Scientist: A tyrosine sits between two cysteines at the site this antibody Fv covers on its target, a glutaredoxin domain-containing protein from unclassified Candidatus Saccharibacteria.

The target is: MVTVYSTPTCVYCYMVKEYLKGKKVDYKEVDISVDPKAAKWVYENTGYMATPVVGIGDTVILGFDRPKIDTALRDAKLV

The starting Fv is: VH: EVQLVQSGAEVKKPGSSVKVSCKASGGSVRIILVSWVRQAPGQGLEWMGVIIVKKGTPNYAQKFQGRVTITADESTSTAYMELSSLRSEDTAVYYCARILLVDDGEFTVYWGQGTLVTVSS VL: NFMLTQPHSVSESPGKTVTISCTRSSGDTIPYPDQWYQQRPGSAPTTVIYENSIRASGVPDRFSGSIDSSSNSASLTISGLKTEDEADYYCQSDDMSEPLGVFGGGTKLTVL

The predicted pose of the binder on its target:
């Protein structure tokens, strides 16, 4: 399961989603600007109220960190 | 092989507006974002804003909020930046920079040649 | 909000190595990618490094980029300096509150 935590104005969130689409990876999108529980989860798991946050299995990746995203996708056998 | 060509230099009076265009041609890569950046004489680069081409949704630097409008026209591969209520300190070279998806998953940046806007009374 | 601080100028002789630093003003490093641009006098910027360390097409492998989370910084290193490397160099990163567009102040590289 891949989850992208995003906001409507987040440009790197758009870039992460385009990256995952290009890799043909399905993902769930969660808009933290309208989901206080998800926003709290993001803060608790990263220490920041920031997007994007990419959840891949048990791995939580803050920001557009393509090397970490690639590693997590391989480890989860999604690529 | 992607080329970004901007509209020509302009001389403007204070209080007027300017609209700069940036046309992309060549290449087979997808253009994802267009950023606008300016550089006053002898100064560094200053980010003005960005547009997500497919969504038409711009984000602006707080300094320019209310004075800048960034748009894109996919059918002509052209992006636009309009700056209103011009002042002498808006004299600068204005650049478009396009963020492209190249190969599977890499994002690189191409720059237009720049457009000199001179604001003088 | 954070700022990116670069040295105003650096100089070095042909054939030598120079490193241009880019330091964030904030404490902990957020792993948003850093870019490096080269601007020769009278010309538009061109991309040298994107995504921290990936060279743009056509950029010689003597240009390299790196990040150091412990010092909250990025670096552009140019080895085997040539006179054509004389230019202004800008780092760029993201601000969490402004989703793109933090530039360093630029570094003028002089090749003596």
């Amino acid at each position: 399961m891949v989850t992208v935590y995003s906001t409507p104005t987040c440009v790197y969130c758009y870039m992460v989603k385009e990256y995952l689409k290009g890799k043909k990876v399905d993902y769930k999108e969660v808009d933290i600007s309208v989901d206080p529980k998800a926003a709290k989860w993001v803060y608790e798991n990263t220490g920041y109220m920031a997007t994007p946050v990419v959840g891949i299995g048990d791995t939580v990746i803050l920001g557009f960190d393509r090397p970490k995203i690639d590693t997590a996708l391989r480890d989860a056998k999604l690529v | 092989e992607v080329q970004l060509v901007q509209s020509g230099a302009e001389v403007k009076k204070p209080g007027s507006s300017v609209k700069v265009s940036c046309k992309a041609s060549g290449g087979s890569v997808r253009i994802i974002l267009v950023s606008w950046v300016r550089q006053a004489p002898g100064q560094g680069l200053e980010w003005m804003g960005v547009i997500i081409v497919k969504k038409g949704t711009p984000n602006y630097a707080q300094k320019f909020q209310g004075r800048v409008t960034i748009t894109a026209d996919e059918s002509t591969s052209t992006a636009y930046m309009e700056l209103s209520s011009l002042r002498s300190e808006d004299t600068a070279v204005y650049y478009c920079a396009r963020i492209l998806l190249v190969d599977d998953g890499e994002f690189t940046v191409y720059w237009g040649q720049g457009t000199l806007v001179t604001v003088s009374s | 909000n954070f700022m990116l601080t670069q040295p105003h100028s650096v100089s070095e002789s042909p054939g030598k190595t120079v490193t241009i630093s880019c330091t964030r003003s904030s404490g902990d490093t957020i792993p948003y990618p850093d870019q490096w641009y080269q601007q020769r006098p009278g010309s538009a910027p061109t991309t040298v490094i994107y995504e921290n360390s990936i060279r743009a097409s056509g950029v010689p492998d003597r240009f390299s980029g790196s990040i150091d989370s412990s010092s909250n910084s990025a670096s552009l290193t140019i080895s085997g300096l040539k006179t054509e490397d004389e230019a202004d160099y800008y780092c760029q990163s993201d601000d969490m509150s402004e989703p793109l567009g933090v530039f360093g102040g630029g570094t003028k590289l002089t090749v003596l």

Colleague: That is Y12. Target residues have no prefix, while H: and L: mark the binder's heavy and light chains, each numbered sequentially. Every structure and mutation effect here comes from computational prediction, not measurement.

Scientist: What do N to I at position H:59 and D to G at position H:104 do?

Colleague: H:N59 hydrogen-bonds to the T9 backbone; H:D104 has no steady contact. Computed binding goes up, making this the running best. H:I59 only grazes T9 and V11, while the L:T29 backbone gains a hydrogen bond to Y48. Neither mutation clearly explains the gain.

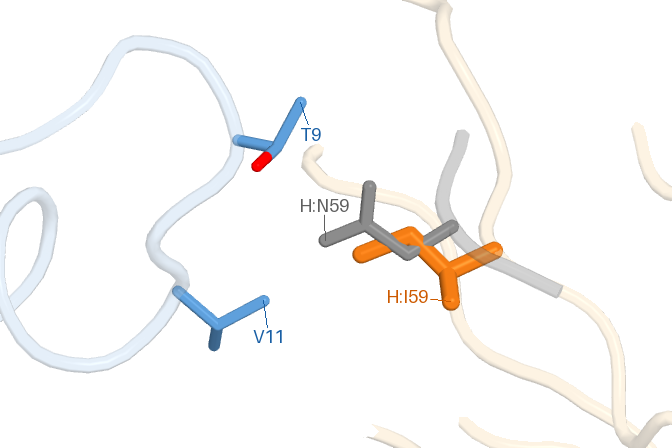
N to I at position H:59 near T9 and V11, with the old side chain gray, the new orange and target residues blue. In every panel, a dashed line is a polar contact in that particular model; the text goes by what most predictions agree on, which may be fewer bonds.

Scientist: And P to F at position L:33 with M to F at position L:96?

Colleague: L:P33 rests against Y12 and F64, and L:M96 against A50. This variant is a poorer predicted binder. L:F33 meets Y12 and M15, and L:F96 meets L62 and G63. The rings may displace L:Y32, which loses its hydrogen bond to the T51 backbone.

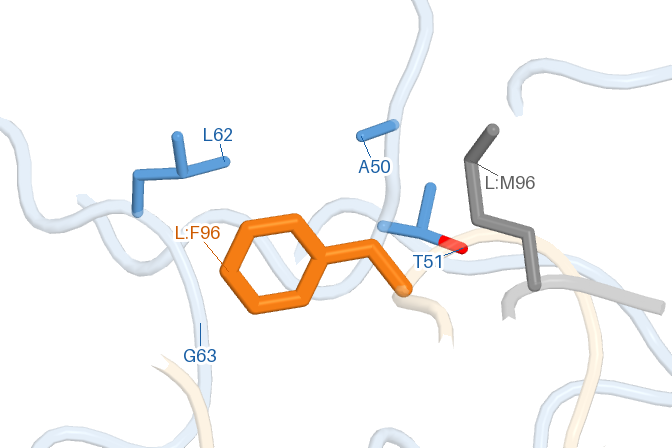
M to F at position L:96, with A50, L62 and G63.

Scientist: What about D to I at position L:94 with M to F at position L:96?

Colleague: The originals touch Y12 and A50, respectively. Computed binding drops sharply. No reliable pose emerges, so the cause is unclear.

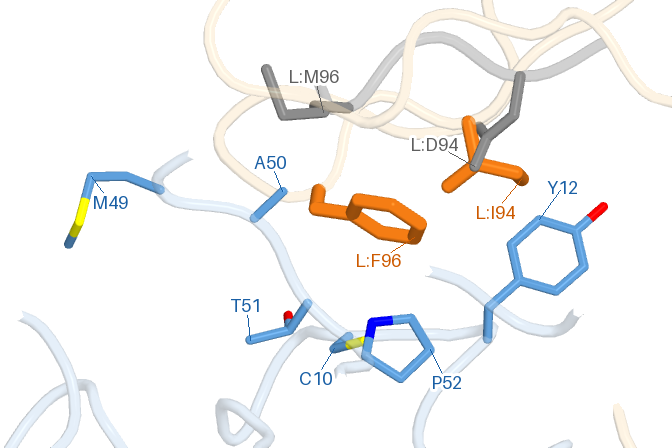
D to I at position L:94 and M to F at position L:96, near Y12 and A50.

Scientist: P to L at position L:31, plus P to F at position L:33?

Colleague: L:P31 touches L62; L:P33 touches Y12 and F64. The pair is expected to reduce affinity. L:L31 adds Y48, but the pose shifts and L:Y32 leaves Y12 and T51. The rigid prolines may hold this loop in shape.

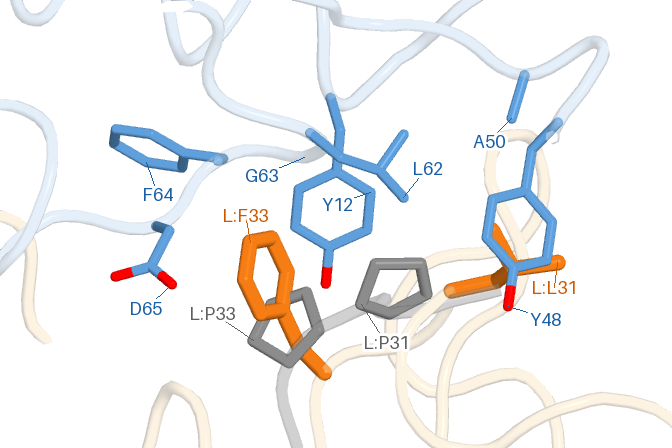
P to L at position L:31 and P to F at position L:33, near Y12, L62 and F64.

Scientist: How about F to Y at position H:107 and T to I at position L:29?

Colleague: H:F107 lies against M15 and F64, and L:T29 hydrogen-bonds to Y48. The variant is predicted to bind more weakly. H:Y107 keeps both partners, whereas L:I29 has none, so the lost polar contact may matter.

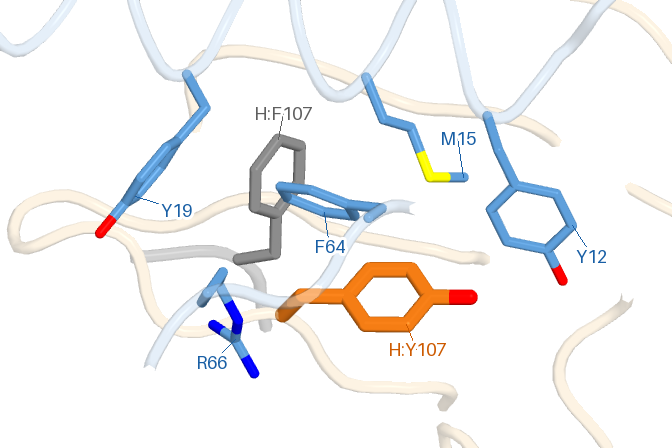
F to Y at position H:107, with M15 and F64.

Scientist: Y to G at position L:32 with P to L at position L:33?

Colleague: L:Y32 contacts Y12, G63 and the T51 backbone; L:P33 contacts Y12 and F64. This is computed to be unfavorable. L:G32 makes no lasting contact, and L:L33 holds Y12 but loses F64, probably leaving this surface less well covered.

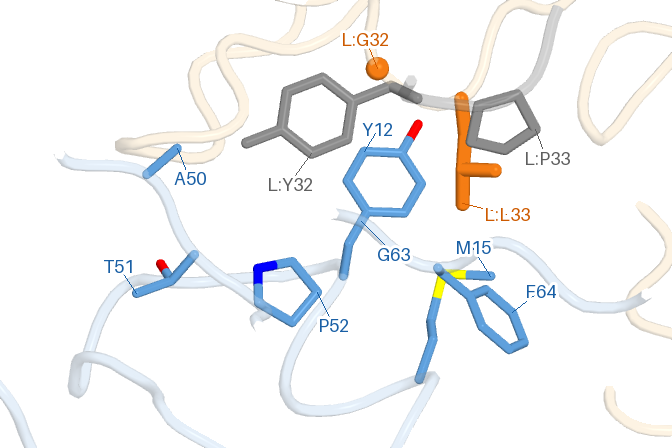
Y to G at position L:32 and P to L at position L:33, near Y12 and F64.

Scientist: What happens with T to W at position L:29 and E to Y at position L:51?

Colleague: L:T29 hydrogen-bonds to Y48, while L:E51 touches F64 and forms a salt bridge with R66. Computed binding goes down. The pose is uncertain, though tyrosine cannot supply that negative charge.

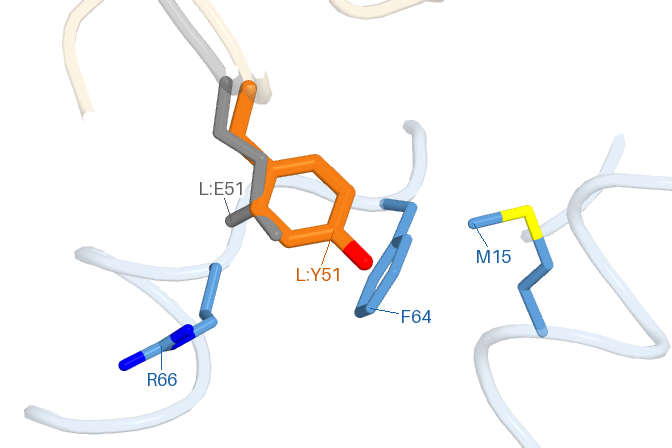
E to Y at position L:51, with F64 and R66.

Scientist: Take G to Y at position L:27, E to Q at position L:51 and I to V at position L:54.

Colleague: L:G27 has no steady partner, L:E51 pairs with R66, and L:I54 brushes R66. Predicted binding is weaker. Without a dependable pose, the missing charge is only a plausible cause.

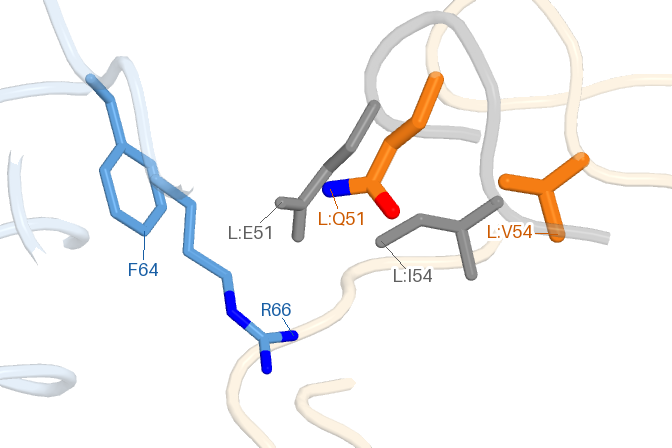
E to Q at position L:51 and I to V at position L:54, near R66.

Scientist: P to F at position L:33 with D to I at position L:94?

Colleague: Both originals touch Y12, and the proline also meets F64. This is a far poorer predicted binder. Crowding around Y12 is possible, but the pose is too uncertain to tell.

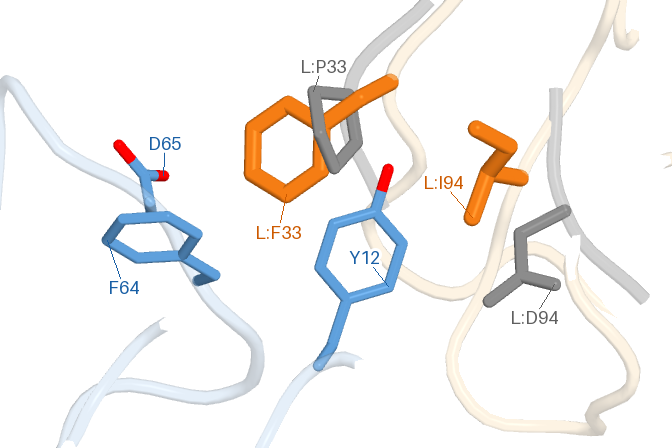
P to F at position L:33 and D to I at position L:94, near Y12.

Scientist: What about T to P at position H:108, D to G at position L:94 and L to I at position L:100?

Colleague: H:T108 has no steady contact; L:D94 and L:L100 lie against Y12. Computed binding rises greatly, and this becomes the running best. L:G94 only grazes Y12, while L:I100 packs against it and adds a backbone hydrogen bond. L:P99 now touches it too. Glycine may let the loop settle around the tyrosine, though no mutation is isolated.

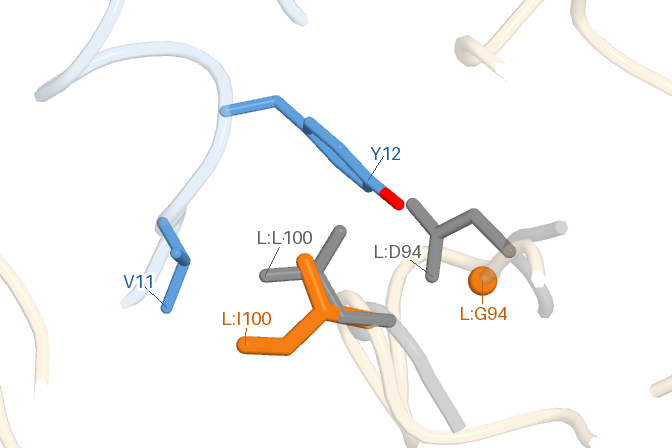
D to G at position L:94 and L to I at position L:100, near V11 and Y12.

Scientist: And P to L at position L:33 with G to L at position L:94?

Colleague: L:P33 touches Y12 and F64; L:G94 skims Y12. The variant is predicted to bind much more weakly. Both leucines contact Y12, but L:Y32 loses Y12 and T51, suggesting competition for space.

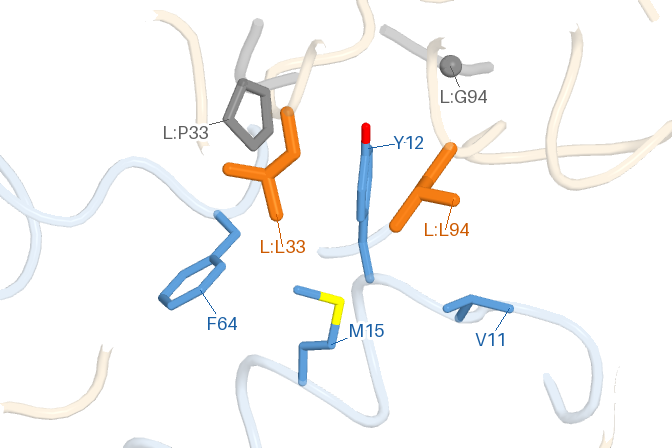
P to L at position L:33 and G to L at position L:94, near Y12 and F64.

Scientist: I to N at position H:59 with Y to G at position L:32?

Colleague: H:I59 now rests on T9, and L:Y32 meets Y12, G63 and T51. This is computed to be strongly unfavorable. Both replacements merely brush the target, and L:P31 leaves L62, so lost packing is the likely cause.

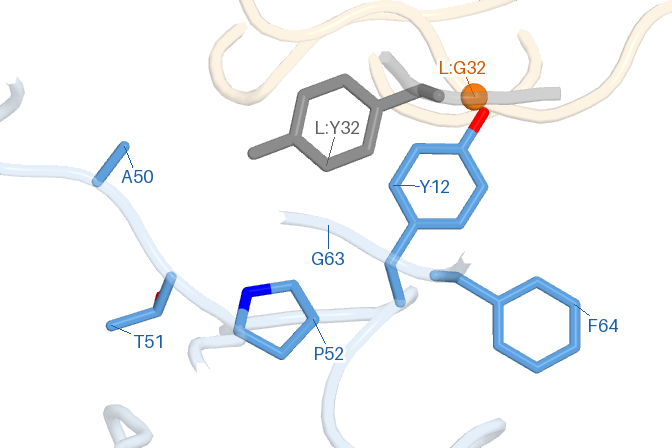
Y to G at position L:32, with Y12, T51 and G63.

Scientist: Consider I to N at position H:99, P to L at position L:31 and S to I at position L:93.

Colleague: H:I99 grazes M15, L:P31 sits on L62, and L:S93 grazes Y12. Computed binding falls. H:N99 still grazes M15, L:L31 adds Y48, and L:I93 has no steady partner. These contacts offer no clear explanation.

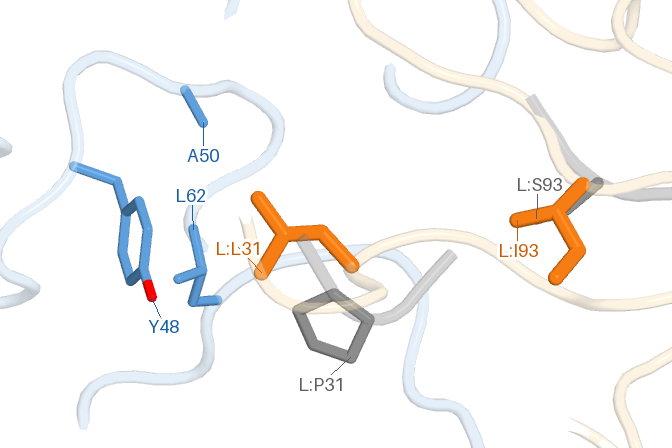
P to L at position L:31 and S to I at position L:93, with Y48 and L62.

Scientist: L to F at position H:33 and P to M at position L:33?

Colleague: H:L33 touches V11 and M15; L:P33 touches Y12 and F64. The pair is expected to reduce affinity greatly. H:F33 adds Y14 and L:M33 adds M15, but L:Y32 loses T51 and G63, perhaps because its loop changes shape.

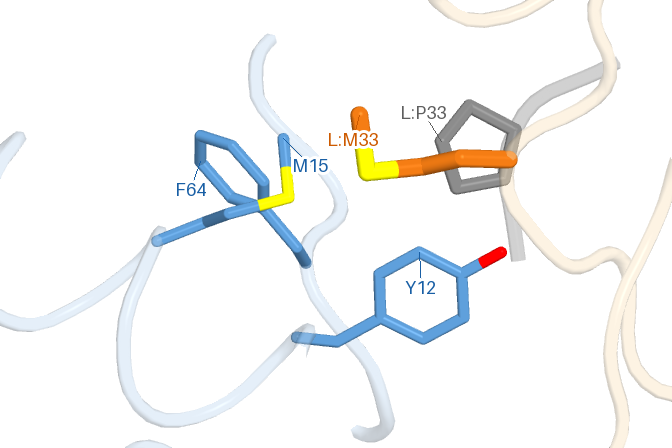
P to M at position L:33, with Y12, M15 and F64.

Scientist: How does Y to G at position L:32 fare with P to L at position L:99?

Colleague: L:Y32 meets Y12, G63 and T51, while L:P99 covers V11 and Y12. Predicted binding is far weaker. L:G32 scarcely reaches Y12 and L:L99 has no steady contact, which probably loosens the enclosure around that ring.

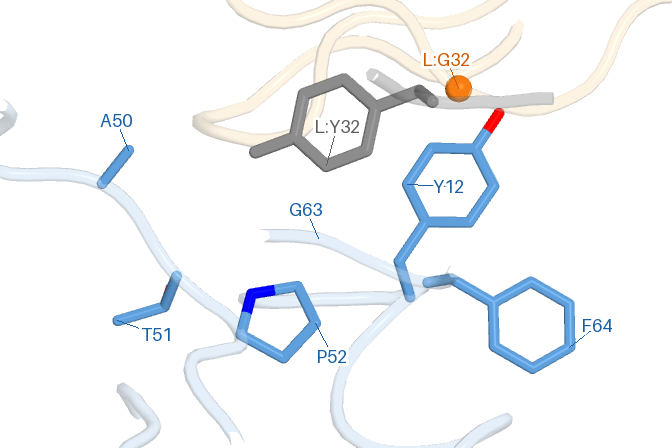
Y to G at position L:32, near Y12, T51 and G63.

Scientist: F to T at position H:107 with G to P at position L:94?

Colleague: H:F107 spans M15, Y19 and F64; L:G94 skims Y12. Computed binding goes down steeply. H:T107 keeps only M15, and L:P94 presses on Y12 as L:Y32 and L:P99 leave it. Threonine seems too small for its patch, and proline may crowd the tyrosine.

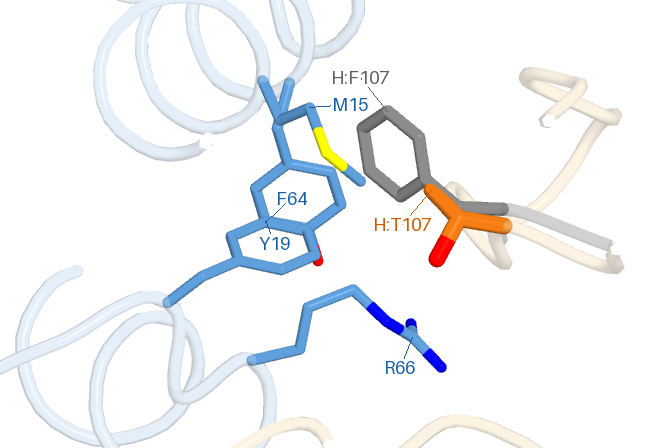
F to T at position H:107, with M15, Y19 and F64.

Scientist: And I to S at position H:59 with P to Y at position L:31?

Colleague: The originals touch T9 and L62, respectively. The result is a poorer predicted binder. H:S59 only brushes V11. L:Y31 gains Y48, G63 and a backbone hydrogen bond with F64, but L:Y32 loses T51 and G63, possibly offsetting those gains.

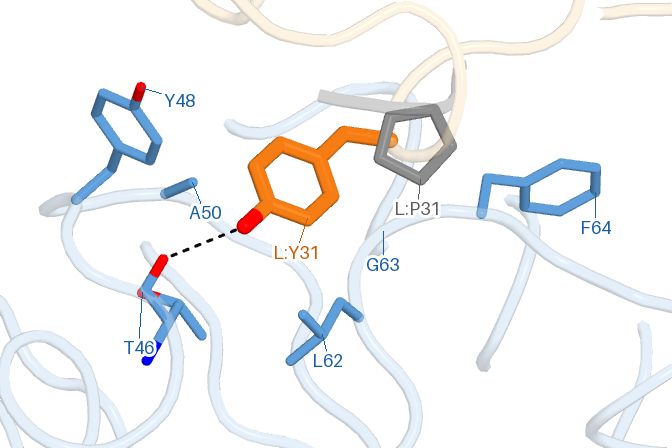
P to Y at position L:31, with Y48, L62, G63 and F64.

Scientist: What about I to L at position H:99 and Y to R at position L:32?

Colleague: H:I99 grazes M15; L:Y32 meets Y12, G63 and T51. This variant is predicted to bind more tightly and becomes the running best. H:L99 packs against M15 as H:L33 leaves it, and L:R32 keeps Y12 without the T51 bond. H:I32 gains Y14 and E18, and L:P31 gains D65. Leucine's shape may suit M15, and arginine's long chain can cover a ring, but their contributions are not separated.

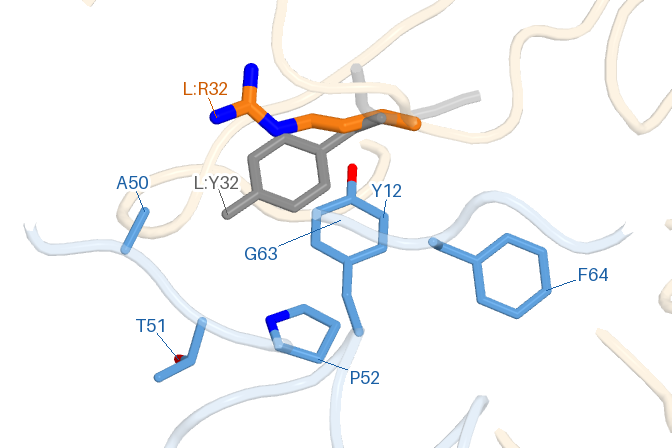
Y to R at position L:32, with Y12, T51 and G63.

Scientist: Which design is best overall?

Colleague: That one, a far better predicted binder than the start, with a confidently modelled interface. It carries H:I59, H:L99, H:G104, H:P108, L:R32, L:G94 and L:I100.

Its sequence is: VH: EVQLVQSGAEVKKPGSSVKVSCKASGGSVRIILVSWVRQAPGQGLEWMGVIIVKKGTPIYAQKFQGRVTITADESTSTAYMELSSLRSEDTAVYYCARLLLVDGGEFPVYWGQGTLVTVSS VL: NFMLTQPHSVSESPGKTVTISCTRSSGDTIPRPDQWYQQRPGSAPTTVIYENSIRASGVPDRFSGSIDSSSNSASLTISGLKTEDEADYYCQSGDMSEPIGVFGGGTKLTVL

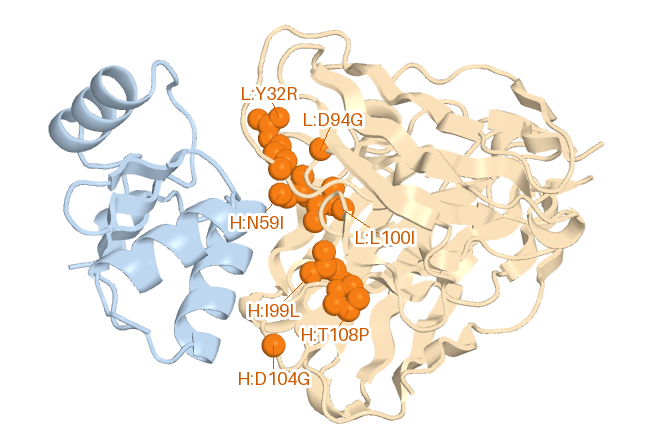
The final complex, with the target pale blue, the binder pale orange and side chains changed from the start as orange spheres.

Scientist: So what does this target want from a binder?

Colleague: The predictions favor a snug enclosure for Y12: prolines at L:33 and L:99, an aliphatic residue at L:100, a long or aromatic side chain at L:32, and room left by glycine at L:94. They also favor nonpolar cover nearby, with aromatic H:F107 across M15, Y19 and F64, H:L99 on M15, H:I32 and H:I52 on Y14, and L:I30 and L:P31 on L62. Complementary charges pair L:E51 with R66 and H:R30 with E18.

They disfavor glycine at L:32, larger nonpolar residues at L:94, removing the charge at L:51, and replacing the prolines at L:31 or L:33, even when the replacement gains contacts. Because the mutations come in combinations, these preferences are inferred from patterns across variants.